The target is acyloxyacyl hydrolase from Marinobacter, possibly just one domain of it.

Target sequence: MKTLLRTSRQGLLVIGLGLIGAGAASGETLSLSGSYLPSEVVGGRLSYRSNPLPVVLPVGLGTPTLFLEFSLNSWVEYGRDDEAVTSLAVSPVLQWPLFADHASLFLEAGIGLAMIDFVQIGGRDLSSHFQFEDRIGLSWAYSGNQKSSLNFNIFHYSNAGLKQPNQGLNLLVLGWSYRL

Starting nanobody, numbered sequentially along the chain: QVQLVESGGGSVQAGGSLRLSCAASGSTFSIYIMGWFRQAPGKEREGVAALNKVNGQTYYADSVKGRFTVSLDNAKNTVYLQMNSLKPEDTALYYCAATDNYYITLGKPKNYEYWGQGTQVTVSA

A model of the two together, with the target as the first chain:
């Protein structure tokens, strides 16, 4: 039993490091973001986004680019800085260019999975350590070489009613990204 | 190192068709956009068509829309330019180009890091 558990954890670490290593070859994106629920929650988000995934998407979606994003988040209630909630997430993210001939503005949307270490934040009971992480927003690749972006997203965390209560958490997330 | 080799150029009468090929080799796993440019004598190099290898989106210059089609054979790392209804104005040296910047659409020459040697297309009246 102990040997199997150790092997499983080592295997997961190796898979995780392998994915990061493969993603670090070229073109991955690092992001640093602030998360806000006015007067209630403030936080930070560090995220890593893969290179584009080579998958075929339904024609009805148009021609977005699909990424896989990993993130580490820390949230605190306003005025209670010593009670942080930590979140880890993995989320597929779609980007659509808003102007086909001058692609510097993008619509972003995603639905992913998150794990949190505490289930209460900002007067909300999320009840489950497992949460869905949803986002919609805009990305502006503003630099001439298009390696730097500003990101404006609304994030929603909920357990989709798998456990009650499901009060949900909505955050404004403003970020800066750099493509490696 | 990425190397691009064009082929398929030649001479054709107006109204005819040609298919250009661009084979990519080397460290191609990070190449996301492949494009075609052309340069007529005495003119600046201009974008013709481009393809995003990841999402399949294609982009065309207004002067070639409806006549030219760019496509990809992912297994061969080869992009094609099907040129139909050719006009004498299409006469140029055609270049294949590639970039790892997946935000680029058709783009300008400065947006592309890798270039082929070019293949001549001549369209006679």
């Amino acid at each position: 039993m102990k040997t199997l558990l150790r092997t499983s954890r080592q295997g997961l670490l190796v898979i995780g490091l392998g994915l990061i290593g493969a993603g670090a070859a070229s073109g991955e994106t690092l992001s640093l973001s602030g998360s806000y629920l006015p007067s209630e929650v403030v936080g930070g988000r560090l995220s890593y986004r893969s290179n584009p995934l080579p998958v075929v998407l339904p024609v009805g979606l148009g021609t977005p680019t699909l990424f896989l994003e990993f993130s580490l988040n820390s949230w605190v209630e306003y005025g209670r800085d010593d009670e942080a909630v930590t979140s880890l997430a993995v989320s597929p993210v779609l980007q659509w260019p808003l102007f086909a001939d001058h692609a510097s503005l993008f619509l972003e949307a995603g639905i992913g999975l998150a794990m949190i270490d505490f289930v209460q934040i900002g007067g909300r009971d999320l009840s489950s350590h497992f949460q869905f992480e949803d986002r919609i927003g805009l990305s502006w690749a503003y630099s001439g070489n298009q390696k730097s972006s500003l990101n404006f997203n609304i994030f929603h965390y909920s357990n989709a009613g798998l456990k009650q209560p499901n009060q949900g958490l909505n955050l404004l997330v403003l970020g800066w990204s750099y493509r490696l | 190192q990425v190397q691009l080799v064009e082929s398929g150029g030649g001479s054709v009468q107006a109204g005819g068709s040609l298919r250009l090929s661009c084979a990519a080799s080397g460290s191609t796993f990070s190449i996301y956009i492949m494009g075609w440019f052309r340069q007529a004598p005495g003119k600046e190099r201009e974008g013709v068509a481009a393809l995003n290898k990841v999402n399949g989106q294609t982009y065309y210059a207004d002067s070639v829309k409806g006549r030219f089609t760019v496509s990809l054979d992912n297994a061969k790392n080869t992009v094609y330019l099907q040129m139909n209804s050719l006009k004498p104005e299409d006469t140029a040296l055609y270049y294949c180009a590639a970039t790892d910047n997946y935000y680029i659409t058709l783009g300008k020459p400065k947006n592309y890091e890798y270039w082929g040697q070019g293949t001549q297309v001549t369209v006679s009246a």

All structures and binding changes described here are computational predictions, not experimental observations.

Trial 1 makes two swaps in the binder's CDR3, Y102L/T105L. Y102 hydrogen-bonds to target T29 and rests against P52, F67 and R179, while T105 hydrogen-bonds to the backbone of target A100 and touches A103. By the model, the variant is less likely to bind, so the starting design stays as the template. No reliable pose emerges. Leucine cannot replace either hydroxyl, but the blame can't be divided between the swaps.

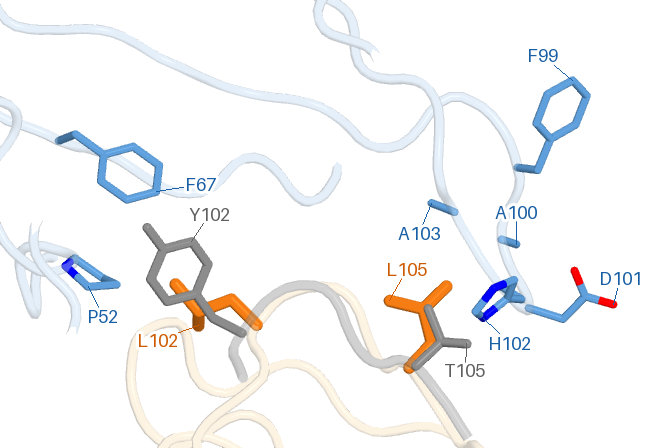
Y102L/T105L near target P52, F67, A100 and A103, with old side chains in gray, new ones in orange and target residues in blue. Only one of the repeated predictions is pictured each time, with dashes for its possible hydrogen bonds; the text follows the consensus of the predictions, so the two can differ.

Trial 2 is Y103L, at a CDR3 tyrosine that lies against target F106 and A141. The model rates this design less likely to bind, and it is dropped. It has no dependable placement on the target. Losing the ring's broad surface may matter in this background, though there are no contacts to check that against.

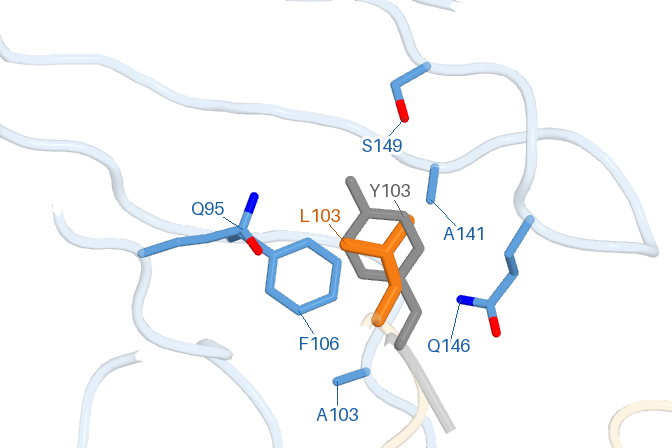
Y103L beside target F106, A141 and Q146.

Trial 3 tries Y32L/Y103E. Y32, in CDR1, hydrogen-bonds to target N51 and covers both N51 and P52, while Y103 meets target F106 and A141. Binding is less likely by the model, and the template is unchanged. The complex is too uncertain to inspect. A carboxylate is plausibly a poor partner for nonpolar F106, but the lost ring and hydroxyl at binder position 32 could also be responsible.

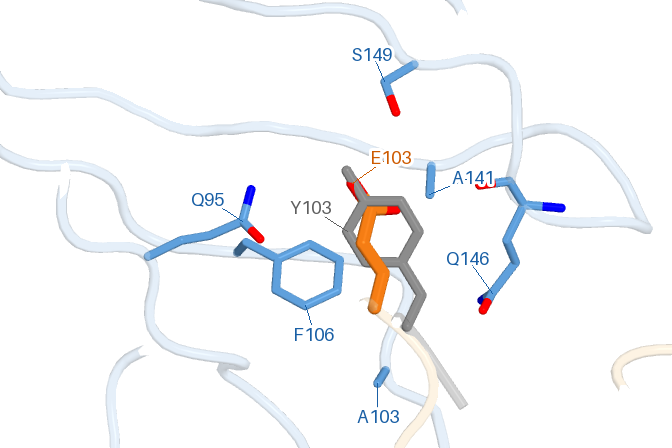
Y103E with target F106, A141 and Q146 nearby.

Trial 4, N55G/N101Y, replaces two asparagines. N55 in CDR2 hydrogen-bonds to the backbone of target T63, and N101 in CDR3 to target R179 and the backbone of N145. The pair comes out less likely to bind in the model and is set aside. There is no trustworthy pose. Glycine has no side chain to bond with, and tyrosine puts its polar group much farther out, so either could break a polar link.

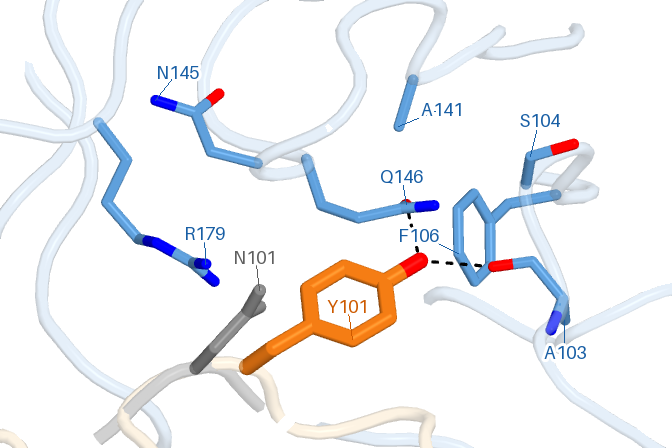
N101Y among target N145, Q146 and R179.

Trial 5 combines Q57A/Y103L. Q57, in CDR2, leans on target T63 and hydrogen-bonds to it, and Y103 sits on target F106 and A141. This design is far more likely to bind, by the model, and becomes the template. A57 still touches T63, and L103 lies against F106 and Q146. Binder N55 also gains contact with T63, and T105 with target P97.

Since Y103L alone fared worse, Q57A makes the difference in the leucine background. Perhaps the shorter side chain lets the binder settle closer. Q57A is not tested alone, so whether the leucine adds anything is open.

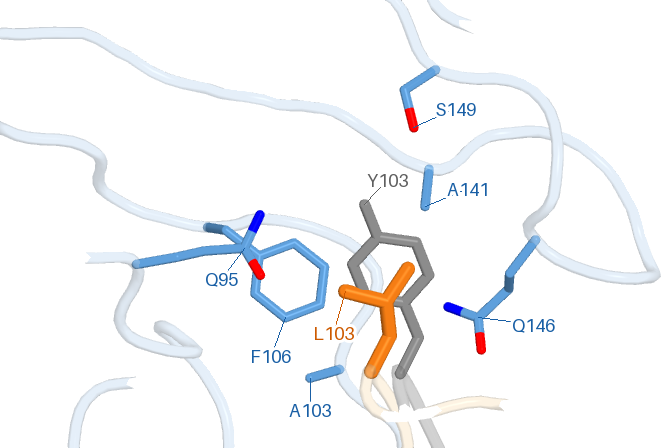
Y103L shown against target F106, A141 and Q146.

Trial 6 tests Y102L by itself, at the CDR3 ring that spans target P52, F67 and R179. The model finds it much less likely to bind, so the tyrosine stays. No convincing complex forms. Hydrophobicity alone seems insufficient here, probably because a flat aromatic ring suits proline, phenylalanine and arginine neighbors better than a branched chain does.

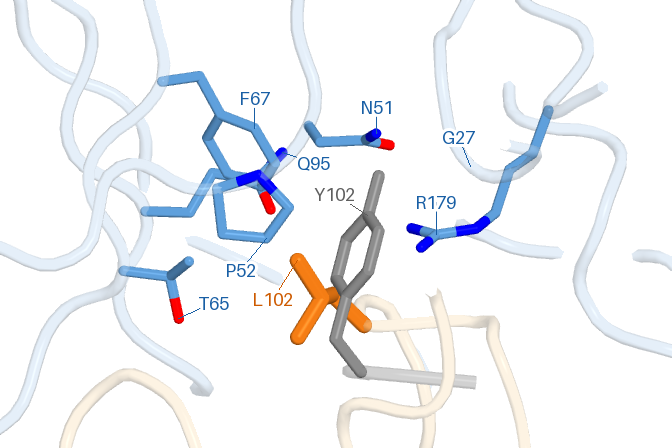
Y102L surrounded by target P52, F67 and R179.

Trial 7 is L103Q, changing the CDR3 leucine that touches target F106 and Q146. Predicted binding becomes far less likely, and the leucine is retained. Q103 still reaches F106 but not Q146, which binder I104 now contacts, and binder N101 loses its hydrogen bond to Q146. The amide probably makes a poorer partner for the phenyl ring and may disturb the polar contacts next door.

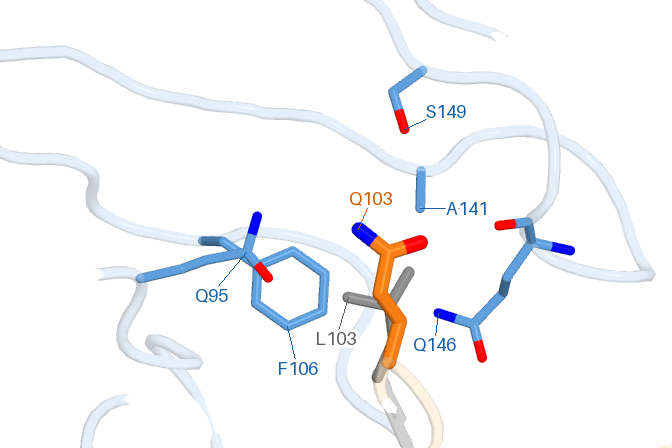
L103Q next to target F106 and Q146.

Trial 8 pairs Y102V/I104Y in CDR3. Y102 rests on target P52, F67 and R179, whereas I104 only grazes target Q146. The result is much less likely to bind, by the model, and neither swap is kept. The model cannot place this binder with any certainty. Losing Y102 could be explanation enough, given trial 6, so little can be said about tyrosine at 104.

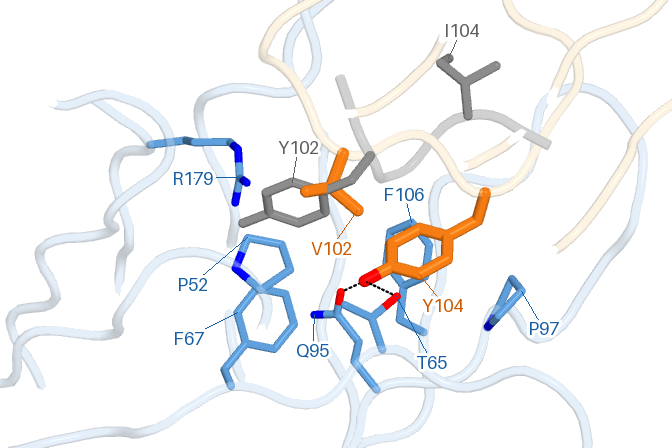
Y102V/I104Y with target P52, F67, P97, F106 and R179.

Trial 9 makes Y102E/L103P, at the binder residues facing target P52, F67 and R179 on one side and F106 and Q146 on the other. The model judges binding far less likely, and the template stands. The pose is unresolved. Glutamate could in principle pair with R179, but it gives up the ring, while proline removes a backbone NH and constrains the loop. Either might be costly.

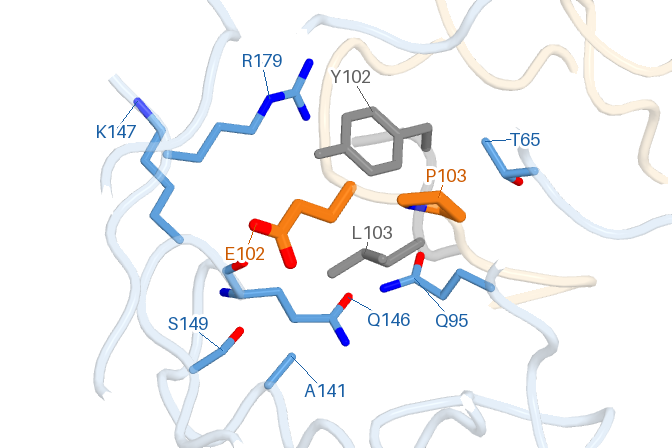
Y102E/L103P laid onto the template's pose, near target A141, Q146 and R179.

Trial 10 is D100S/G107D, both at the CDR3 fringe of the interface. D100 brushes target R179, and G107 brushes target D101. By the model this variant is less likely to bind, and it is not carried forward. S100 remains marginally in touch with R179, and D107 grazes Q146. Binder N55 loses a hydrogen bond to target T65, and T105 loses its packing against target A100. Removing an acid near an arginine, adding one near an aspartate and restricting a flexible glycine position are all possible causes.

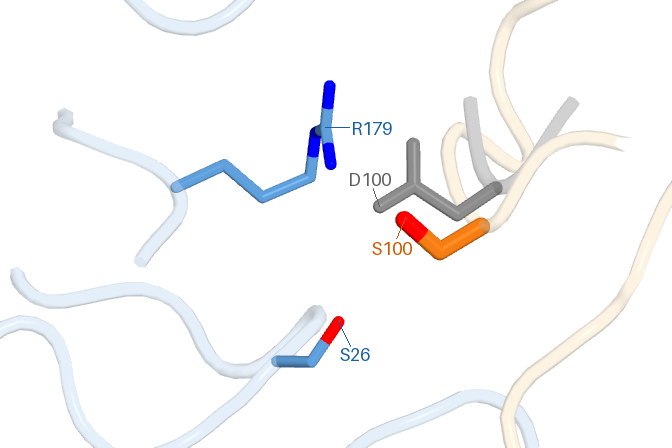
D100S near target S26 and R179.

Trial 11, L106F, alters a CDR3 leucine that only skims target A100 and D101. The design is far less likely to bind according to the model, so L106 stays. No credible pose is found, and such light starting contacts don't explain so large a change. The rigid ring may crowd the target loop or reshape CDR3.

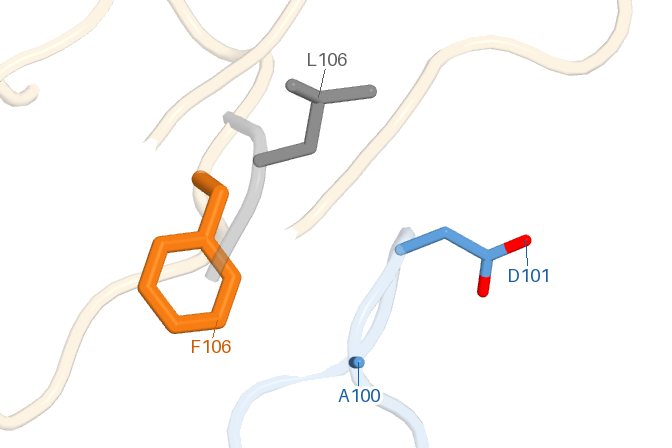
L106F beside target A100 and D101.

Trial 12 brings in F29S/N52R. Binder F29, in CDR1, has no consistent contact with the target, and N52, in CDR2, just reaches target T65. The model makes this one more likely to bind, and both swaps join the template. S29 still has no regular partner and R52 only grazes T65, while binder N55 loses its packing on T63 and its hydrogen bond to T65. The contacts don't account for the gain, and neither swap can be credited alone.

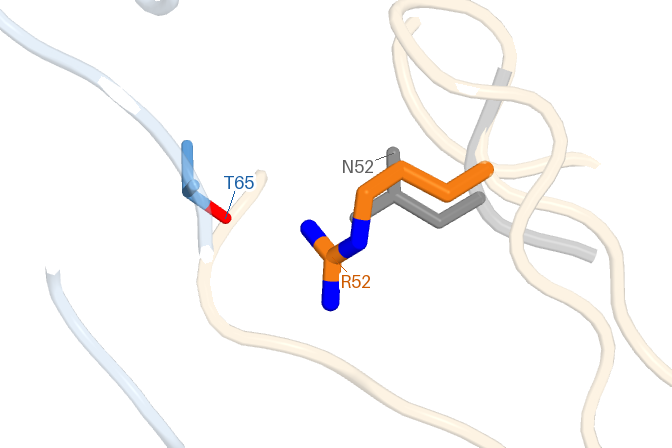
N52R near target T65.

Trial 13 tries V54Y/L103I. V54, in CDR2, sits on target P52, and L103 touches target F106 and Q146. Binding is much less likely by the model, and both swaps are discarded. Y54 spreads over target P52, P54 and T65 and hydrogen-bonds to T65, while I103 keeps the leucine's partners. The backbone of binder D100 gains a hydrogen bond to R179, but N101 loses its hold on that arginine and Y102 loses contact with target G27. Added bulk in CDR2 or altered branching at 103 may shift CDR3 out of its preferred seat.

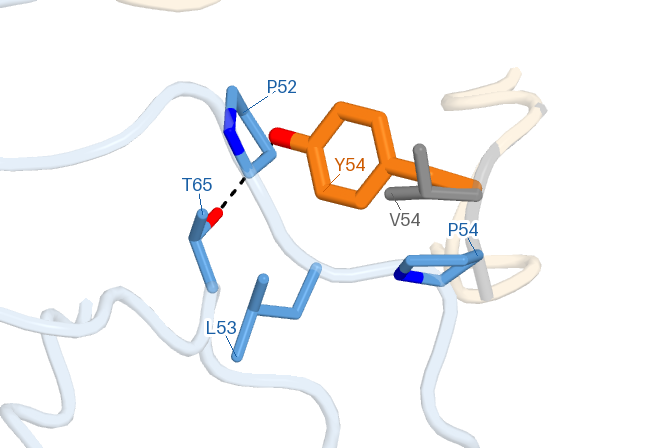
V54Y with target P52, L53, P54 and T65.

Trial 14 is V54I, adding one carbon to the CDR2 valine on target P52. The model ranks it less likely to bind, and valine remains. I54 reaches target L53 and P54 as well as P52, so the wider contact brings no predicted benefit. Together with the tyrosine variant, this suggests that larger side chains fit this spot less well, though the contacts show no clear cause.

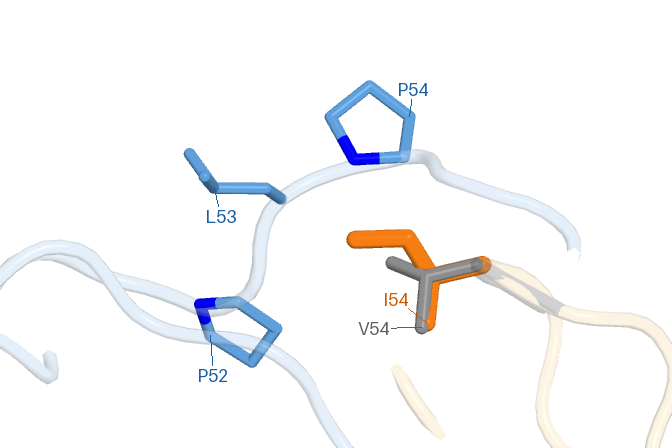
V54I against target P52, L53 and P54.

Trial 15, A57N, changes the CDR2 alanine that touches target T63. This design is less likely to bind, by the model, and the template keeps its alanine. N57 still contacts T63. Binder Y32 gains a hydrogen bond to target N51 and V54 reaches target P54, but N55 loses its hydrogen bond to the backbone of target P64. Alanine has now outdone both amides, which suggests that a small side chain lets CDR2 sit better.

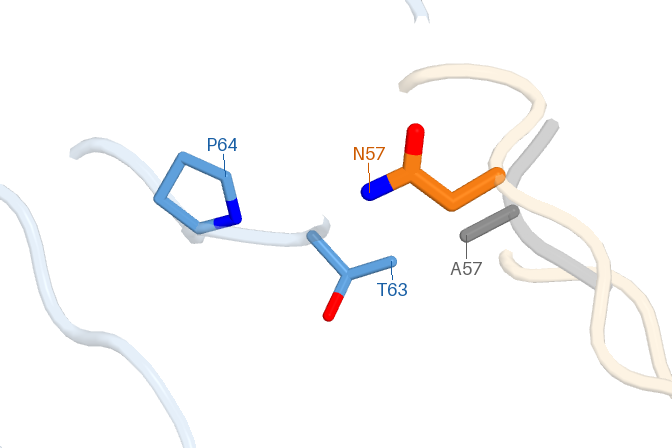
A57N beside target T63 and P64.

Trial 16 makes Y32N/L103V. Y32 in CDR1 covers target N51 and P52, and L103 in CDR3 meets target F106 and Q146. The model considers the pair far less likely to bind, and it goes no further. No well-defined complex results. Both swaps shorten side chains that lie against the target, so lost packing is a reasonable guess, without telling us which matters more.

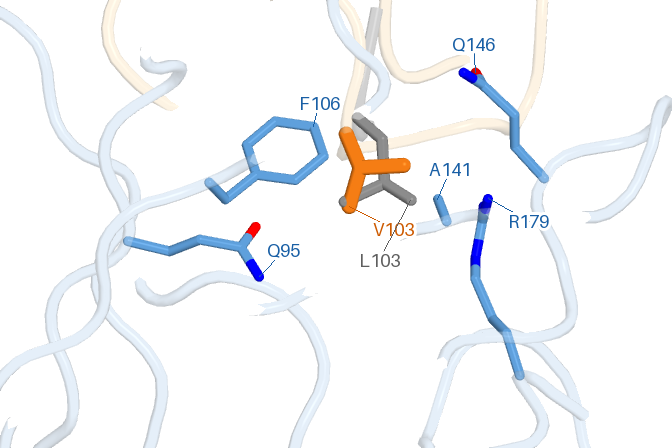
L103V near target F106, A141 and Q146.

Trial 17 is I104V, trimming a CDR3 residue in faint contact with target Q146. By the model it is more likely to bind, and the swap is kept. V104 still only grazes Q146, and the gains lie farther along the loop. Binder L106 now rests on target D101, G107 forms a backbone-to-backbone hydrogen bond with D101, and K108 contacts target H102. The smaller side chain probably lets this stretch settle against the target's loop.

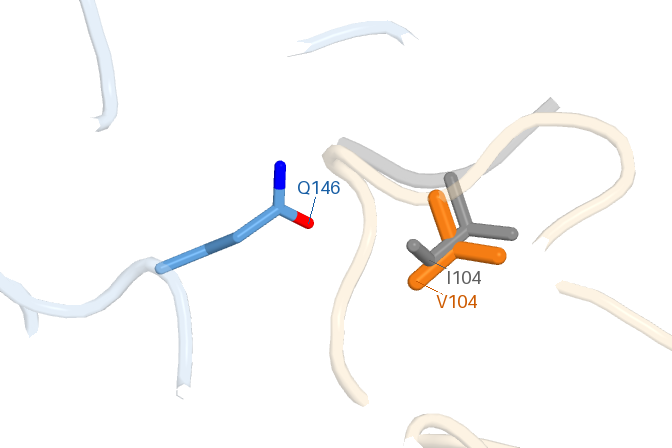
I104V next to target Q146.

That design is the best overall. It carries F29S/N52R/Q57A/Y103L/I104V, has a confidently predicted interface, and is far more likely to bind than the starting nanobody, by the model.

Final sequence: QVQLVESGGGSVQAGGSLRLSCAASGSTSSIYIMGWFRQAPGKEREGVAALRKVNGATYYADSVKGRFTVSLDNAKNTVYLQMNSLKPEDTALYYCAATDNYLVTLGKPKNYEYWGQGTQVTVSA

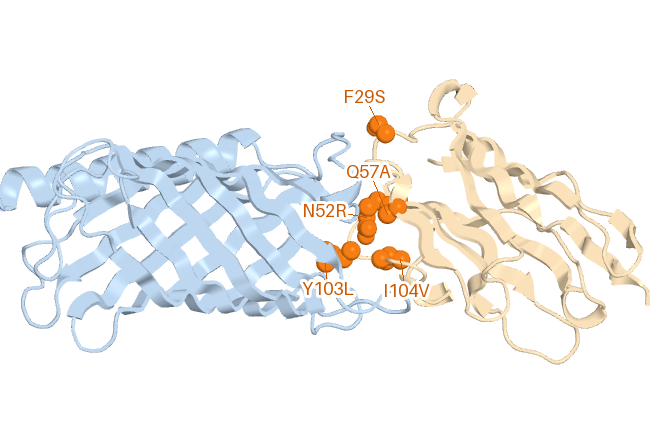
The whole final complex, with the target in pale blue, the binder in pale orange and side chains that differ from the start as orange spheres.

For this target, the predictions favor an interface carried mainly by CDR3, with tyrosine at binder position 102. Its ring lies among target G27, N51, P52, F67 and R179, and the residue hydrogen-bonds to T29 and the backbone of G27. Every design that replaces it fares worse. At binder 103 they favor leucine against target F106 and Q146, provided 57 is alanine. Glutamine at 103 is clearly disfavored, while isoleucine, valine, proline and glutamate lose only in combination with other swaps.

Binder N101 supplies hydrogen bonds to target Q146 and R179, and T105 to the backbones of target A100 and A103. Outside CDR3, Y32 covers target N51 and P52, N55 bonds to the backbone of P64, and Y59 touches A100. These look worth preserving, although none is tested alone.

Around that core, the predictions favor modest side chains: valine at binder 54 on target P52, alanine at 57 on T63, valine at 104, and leucine rather than phenylalanine at 106. S29 and R52 are favored as a pair, for unclear reasons. The things to avoid are losing the ring at 102, putting a polar side chain at 103 against target F106, and adding bulk at the edges just to touch more of the target.